Client: The target is a flavin reductase from Actinomycetes: MASTDDLAPVDADVTELRRLLSHQASTVAVVTAPGPPLTGFTATSFTTVSLRPPVVSFCLDTAASSWPAVAVARHVGVHLLAHHQQDLARTFATSGIDRFAAPTRWRPGPEEVPVLADTLAWMLCRVIDRVTVGSHAIVLAEPELLHRADAGSPLLYHRGGYTGLPVAREAAR

The starting design is a 66-residue minibinder: GYTEDDEWIAFQNFKAVQVEAGQIIVDGKASPEERQRILELLDAARQRWIRINRALGLPDEFLNIH

Predicted starting complex, target first:
Amino acid sequence: MASTDDLAPVDADVTELRRLLSHQASTVAVVTAPGPPLTGFTATSFTTVSLRPPVVSFCLDTAASSWPAVAVARHVGVHLLAHHQQDLARTFATSGIDRFAAPTRWRPGPEEVPVLADTLAWMLCRVIDRVTVGSHAIVLAEPELLHRADAGSPLLYHRGGYTGLPVAREAAR
Amino acid sequence: GYTEDDEWIAFQNFKAVQVEAGQIIVDGKASPEERQRILELLDAARQRWIRINRALGLPDEFLNIH
């Protein structure tokens, strides 16, 4: 009768841990790289690999229009998007457009990396490795310069959609 | 068929393998065989996540393919 909600924890195993973690949300990032042409793409796969040494990673399909620039870039910009920036995330996930045209607000940043306006945080990262396997690459990078906004809340990816705090939002179909 | 829970579990697995692969690459102590194995697991986890997304009709915008 009693649900395990009530009291007793279960022993951790990989299957149970993955089920528990199904409730974890993920931040939405935009990665930019210097041109020509200026490049940027929306990443749901941004993650921290290590704090000491400081290493972050993201994955990208090698057929993506952004890959040629990312494949050779010394530095990339990684932008953690604010909760109201769903349209920016969609722009940087749309093929066949100039993602840096209006209404995208951006400026040249250090190491020629485009910096997007009004994000929750951004970092200049030095690319330390790019490893291809199958049809994609994992890119590893070391943050060198950091900037964060004074206040704000993140744009999140969760269960196939964008959401944020305090207003949750499902992905459009 | 798949559900949205299946998509989220697949995404979390992809992210977990990505973290492990990144740690192995940064550490530099894995054999070439161990390194290749984790990269193949990463690709397989990613491909499974993509398949589930597409089977559910979810927008491609989340898939890191642009």

How does it sit?

Consultant: Its first helix runs from target L21 and Y157 across S45 toward V49. The second covers target V131 to I138, and the tail reaches past target T44 to S95. The structures and outcomes here are all model predictions, untested by experiment.

Client: Which is predicted to bind more tightly, the H66Q variant or the starting design?

Consultant: Neither, so the start remains the working design. At the binder's tip, glutamine gives up several backbone hydrogen bonds but still rests on target A93 and bonds to S95, which may be enough.

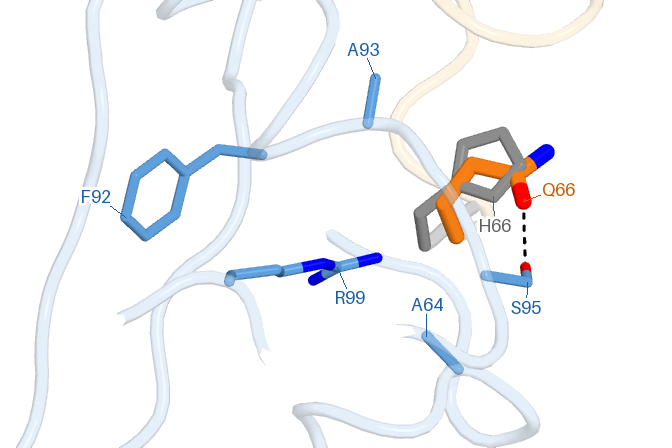
H66Q near target A93, S95 and R99, with the old side chain gray, the new one orange and target residues blue. Only one of the repeated predictions is pictured each time, with dashes for its possible hydrogen bonds; the description keeps to bonds found in a majority of the models.

Client: Does I65T strengthen the binder's hold?

Consultant: No, predicted binding stays roughly level, and I65 remains. Both side chains lie against target D61, so this tail position seems to tolerate something smaller and more polar.

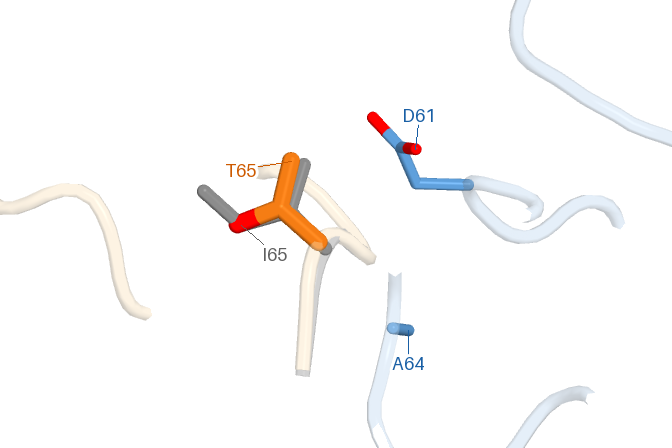
I65T beside target D61 and A64.

Client: Predict the consequence of Q18F, A21Q and E61D together.

Consultant: Probably far weaker engagement, so they are dropped. The variant has no reliable placement. Binder Q18 normally hydrogen-bonds to target S45 and S57, which phenylalanine's ring cannot do. Binder A21 only grazes target I138, while binder E61 pairs with target R90. Any of the mutations could be responsible.

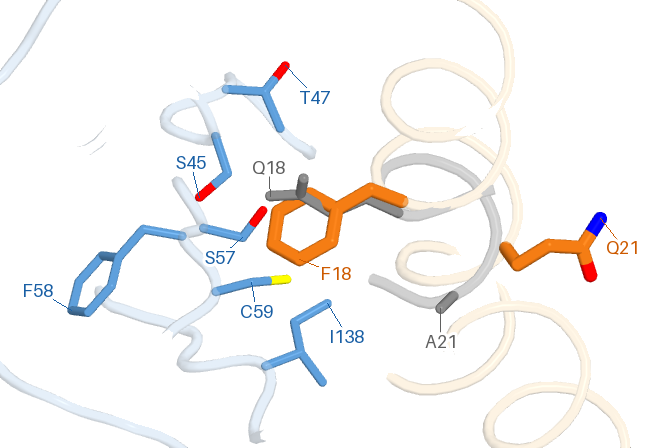
Q18F and A21Q, laid onto the earlier design's pose, near target S45, S57 and I138.

Client: What does R35K do to affinity?

Consultant: It is predicted to leave it alone, and R35 stays. This second-helix arginine only brushes target D129 and V131, so little seems lost when lysine makes no lasting contact.

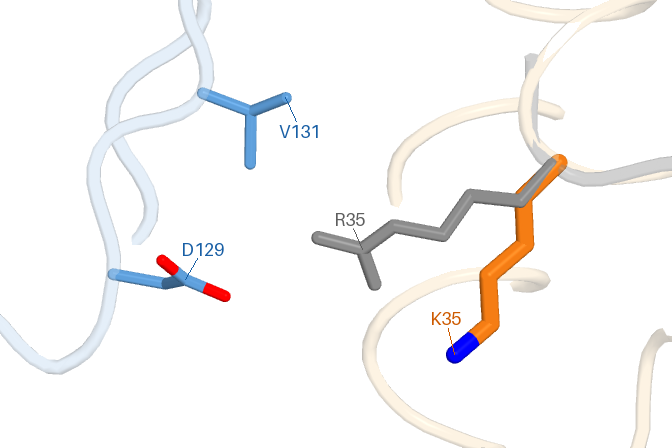
R35K near target D129 and V131.

Client: How's binding affected by E7H with N53L?

Consultant: It isn't, really, in the prediction, and neither is kept. Binder position 7 trades a hydrogen bond to target Y157 for contact with R159, while position 53 stays marginal. Gains and losses elsewhere may cancel.

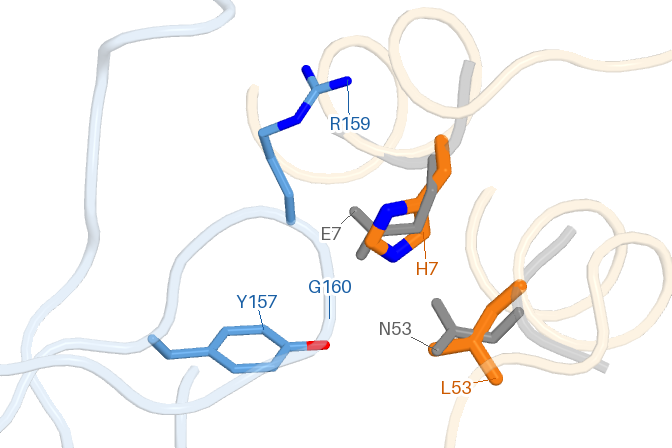
E7H and N53L with target Y157, R159 and G160.

Client: How would Q12L, G22A and H66Q change the interaction?

Consultant: They are predicted to strengthen it, and this becomes the working design. In the first helix, L12 replaces a hydrogen bond to target L21's backbone with packing against L21 and Q24. A22 settles against target V49 and L140, which glycine hardly reaches. Q66 behaves as before. Since H66Q alone is neutral, added nonpolar contact is a plausible cause, though neither helix mutation is isolated.

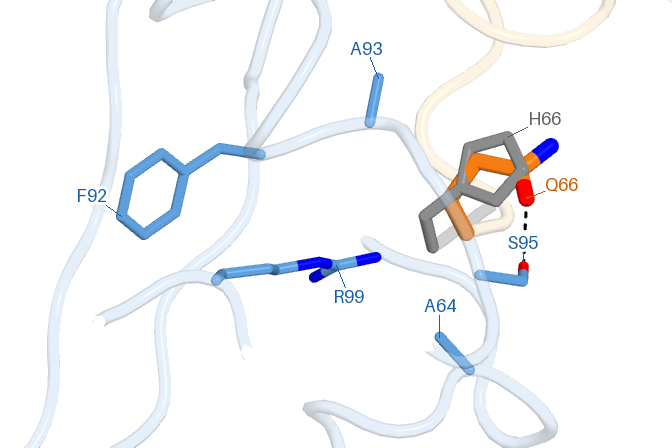
H66Q with target A93, S95 and R99.

Client: Which should bind more tightly, the E7Y and L39E variant or the working design?

Consultant: The working design, by a wide predicted margin, so it stays. Binder Y7 keeps the bond to target Y157 and adds packing. But L39E puts a charge against target V133 and loses V131, and binder D43 lets go of target V133 and H136. Disturbing that nonpolar patch is my suspect, though the pair can't be separated.

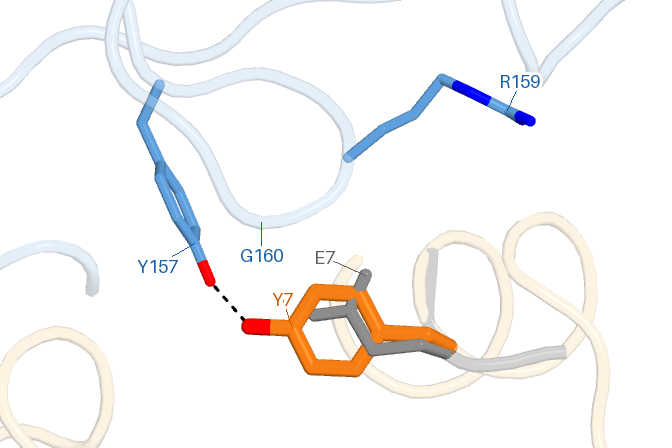
E7Y beside target Y157, R159 and G160.

Client: Do I9E and Q23I strengthen the hold?

Consultant: No, predicted binding stays about where it is, and neither is adopted. Binder E9 gains a salt bridge to target R18, while I23 loses glutamine's bond to target V49's backbone. These may offset each other.

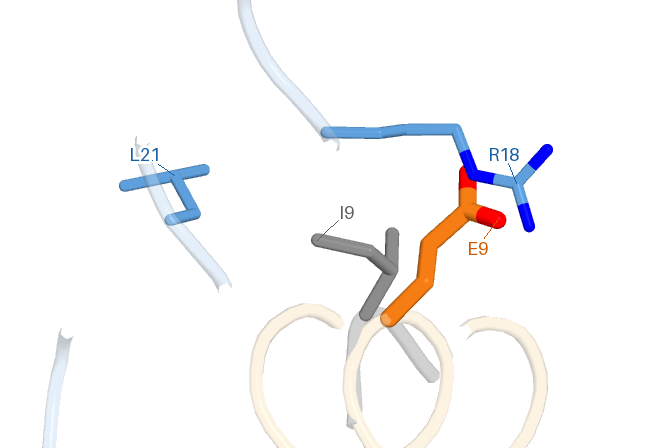
I9E near target R18 and L21.

Client: Predict the consequence of I65T on this working design.

Consultant: Probably no change in engagement, so I65 stays. Threonine now only skims target D61 and A64, suggesting isoleucine's packing contributes little.

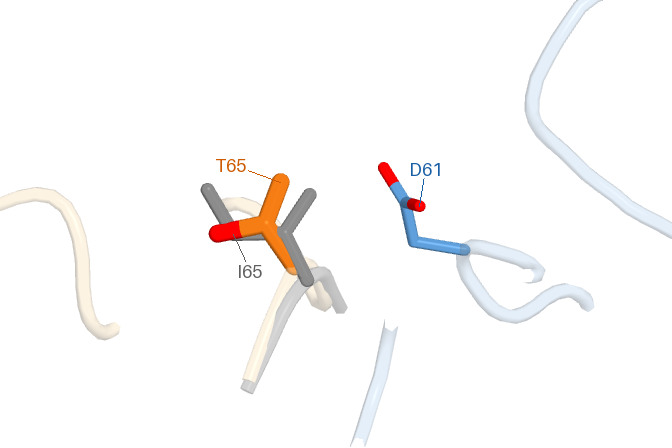
I65T next to target D61.

Client: What does R46K do to affinity?

Consultant: It reduces predicted affinity and is dropped. From the second helix, R46 forms a salt bridge with target D61 and leans on H136. Lysine keeps only the H136 contact. Positive charge alone seems insufficient, perhaps because the bridge needs arginine's reach and broad guanidinium group.

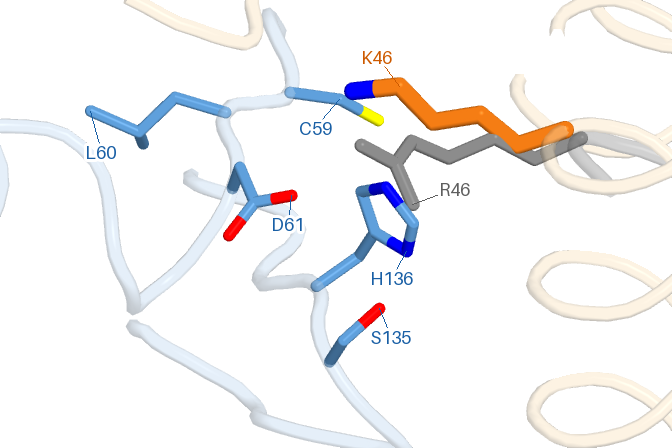
R46K with target D61 and H136.

Client: How's binding affected by I9V, A22G and R46E?

Consultant: Very negatively, in the prediction, so none carries forward. Binder V9 still touches target R18, but G22 gives up the packing on target V49 and L140. Binder E46 bonds to target H136, yet loses the bridge and brings negative charge near target D61. Both losses could contribute.

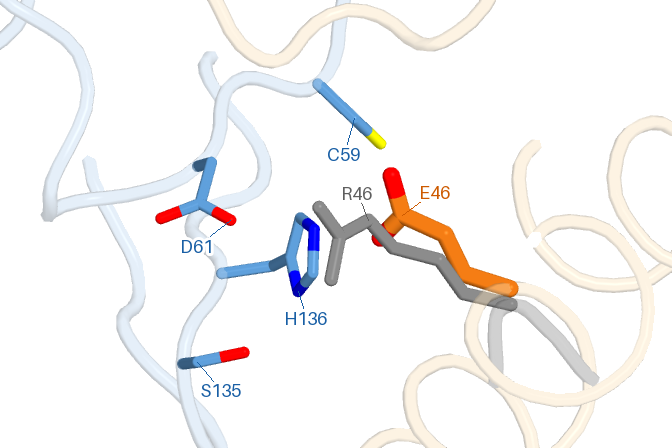
R46E near target D61 and H136.

Client: How would R46N with F62V change the interaction?

Consultant: They are expected to weaken it, and both are discarded. Binder N46 bonds to target H136 but has no bridge to D61. In the tail, F62 spreads over target T44, Y157 and G160 to Y162, whereas the smaller valine scarcely reaches Y157. Either could explain the decline.

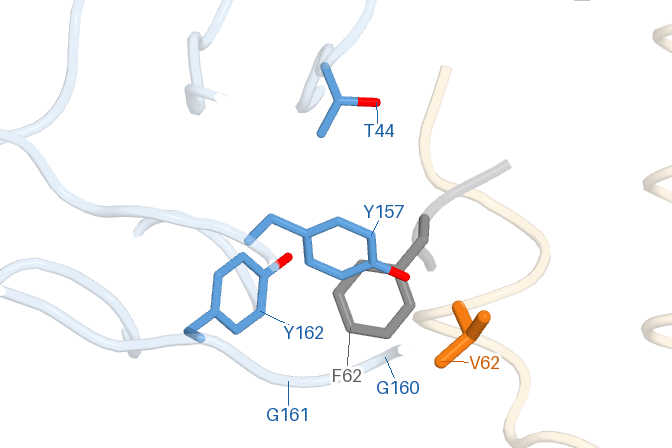
F62V with target T44, Y157 and G160 to Y162.

Client: Which should bind more tightly, the N64S variant or the working design?

Consultant: The N64S variant is predicted to, and it becomes the working design. Asparagine hydrogen-bonds to target T44. Serine instead bonds to target T42's backbone and nestles against F41 and L60, keeping the backbone bond to target D61. The smaller side chain probably fits this spot more snugly.

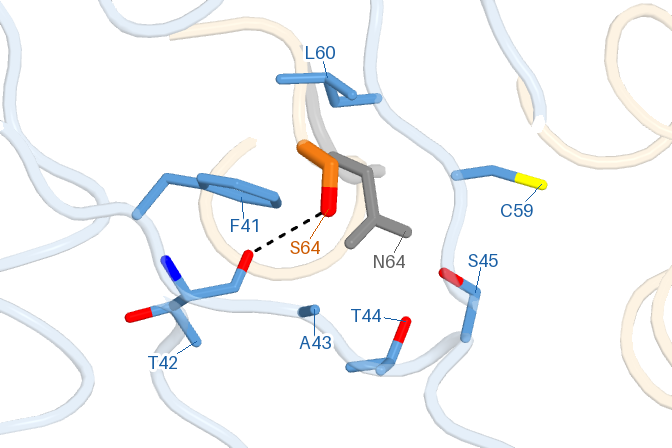
N64S among target F41, T42, T44 and L60.

Client: Do F11L, W49Y and Q66N strengthen the hold?

Consultant: No, predicted binding gets much weaker, so they are left out. Binder L11 keeps target Y157 but loses phenylalanine's contacts with S26 and T44. Binder Y49 hardly meets target Y157, where tryptophan packs, and N66 loses target A93 and the backbone bond to S65. All three side chains shrink, so the cost may be shared.

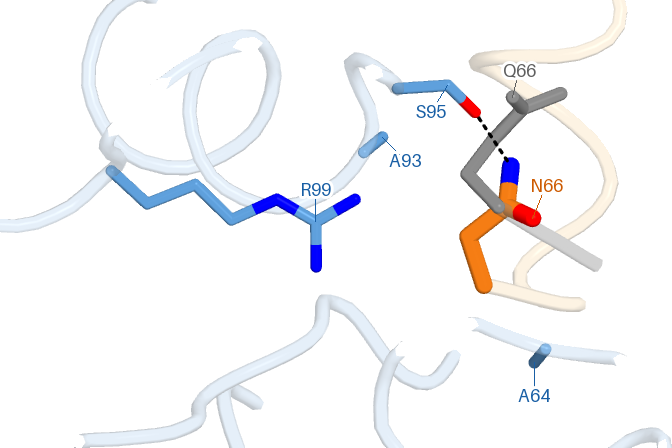
Q66N near target A93, S95 and R99.

Client: Predict the consequence of Q66T.

Consultant: Probably weaker engagement, so Q66 stays. Threonine hydrogen-bonds to target R99 and A93's backbone, but loses the packing on A93 and the bond to S95. Histidine and glutamine both make those two contacts, suggesting that reach matters here.

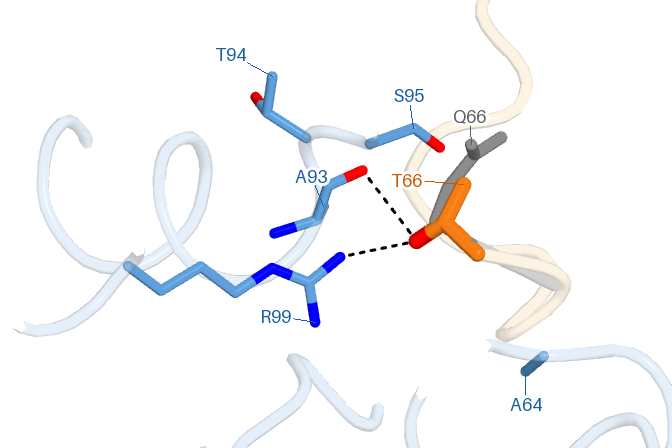
Q66T with target A93, S95 and R99.

Client: What do L12V, Q18E and E61L do to affinity?

Consultant: They sharply reduce predicted affinity and are dropped. No dependable binding arrangement emerges, so I can only reason from the old contacts. Valine shortens the side chain against target L21, glutamate lacks the amide donor of binder Q18 beside target S45 and S57, and leucine cannot form a salt bridge with target R90.

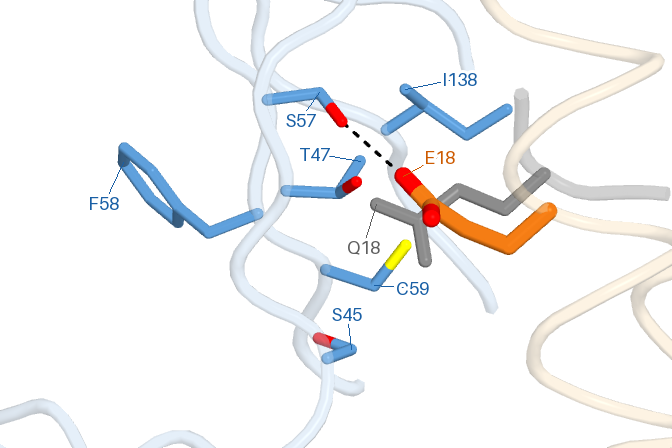
Q18E near target S45, S57 and C59.

Client: How's binding affected by N53H with I65T?

Consultant: Positively, in the prediction, and both join the working design. Binder H53, like asparagine, only grazes target Y157, and T65 rests on target D61 as isoleucine does. The contacts don't explain the gain. I65T alone is neutral in earlier designs, but N53H never appears alone.

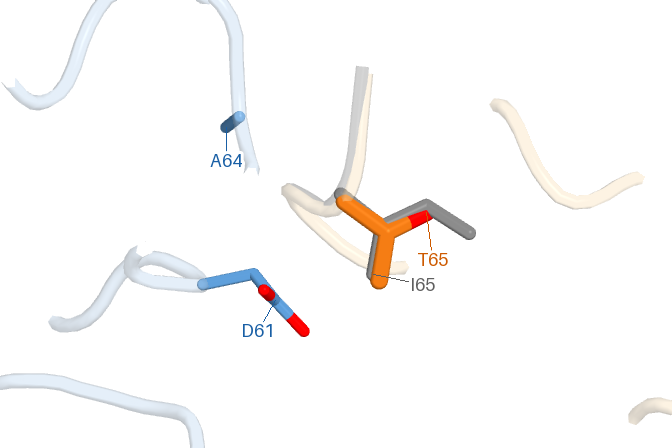
I65T beside target D61 and A64.

Client: Which design is best overall?

Consultant: That one, with Q12L, G22A, N53H, N64S, I65T and H66Q. It is predicted to bind far better than the start: GYTEDDEWIAFLNFKAVQVEAAQIIVDGKASPEERQRILELLDAARQRWIRIHRALGLPDEFLSTQ

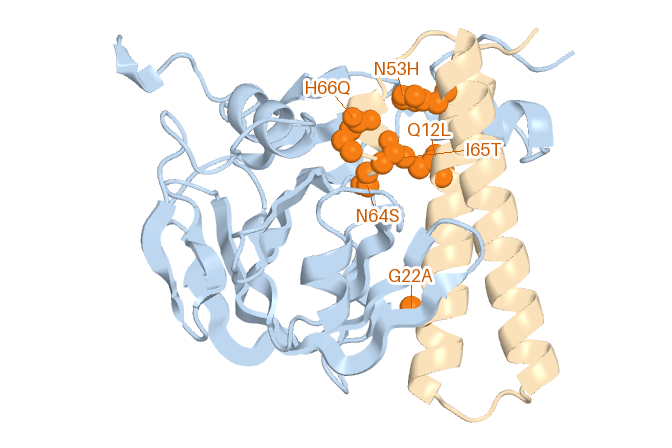
The final complex, with the target pale blue, the binder pale orange and side chains that differ from the start as orange spheres.

Client: So what does this target want from a binder?

Consultant: The clearest preferences in the predictions are binder R46 against target D61, a small serine at binder position 64 beside target F41 and L60, and glutamine or histidine at position 66 reaching target A93 and S95.

Less directly, grouped mutations favor nonpolar binder residues L12, A22 and L39 against target L21, V49 and V131 respectively, and aromatic F11 and F62 around target Y157, where binder W8 also packs throughout. They also favor keeping binder Q18 for hydrogen bonds and E61 for target R90. Binder positions 35 and 65 tolerate the mutations tried.

The predictions argue against lysine or acid at binder position 46, shorter side chains at 66, charge at 39, and shrinking the aromatics. Both variants that change binder Q18 and E61 together lose a reliable fit altogether.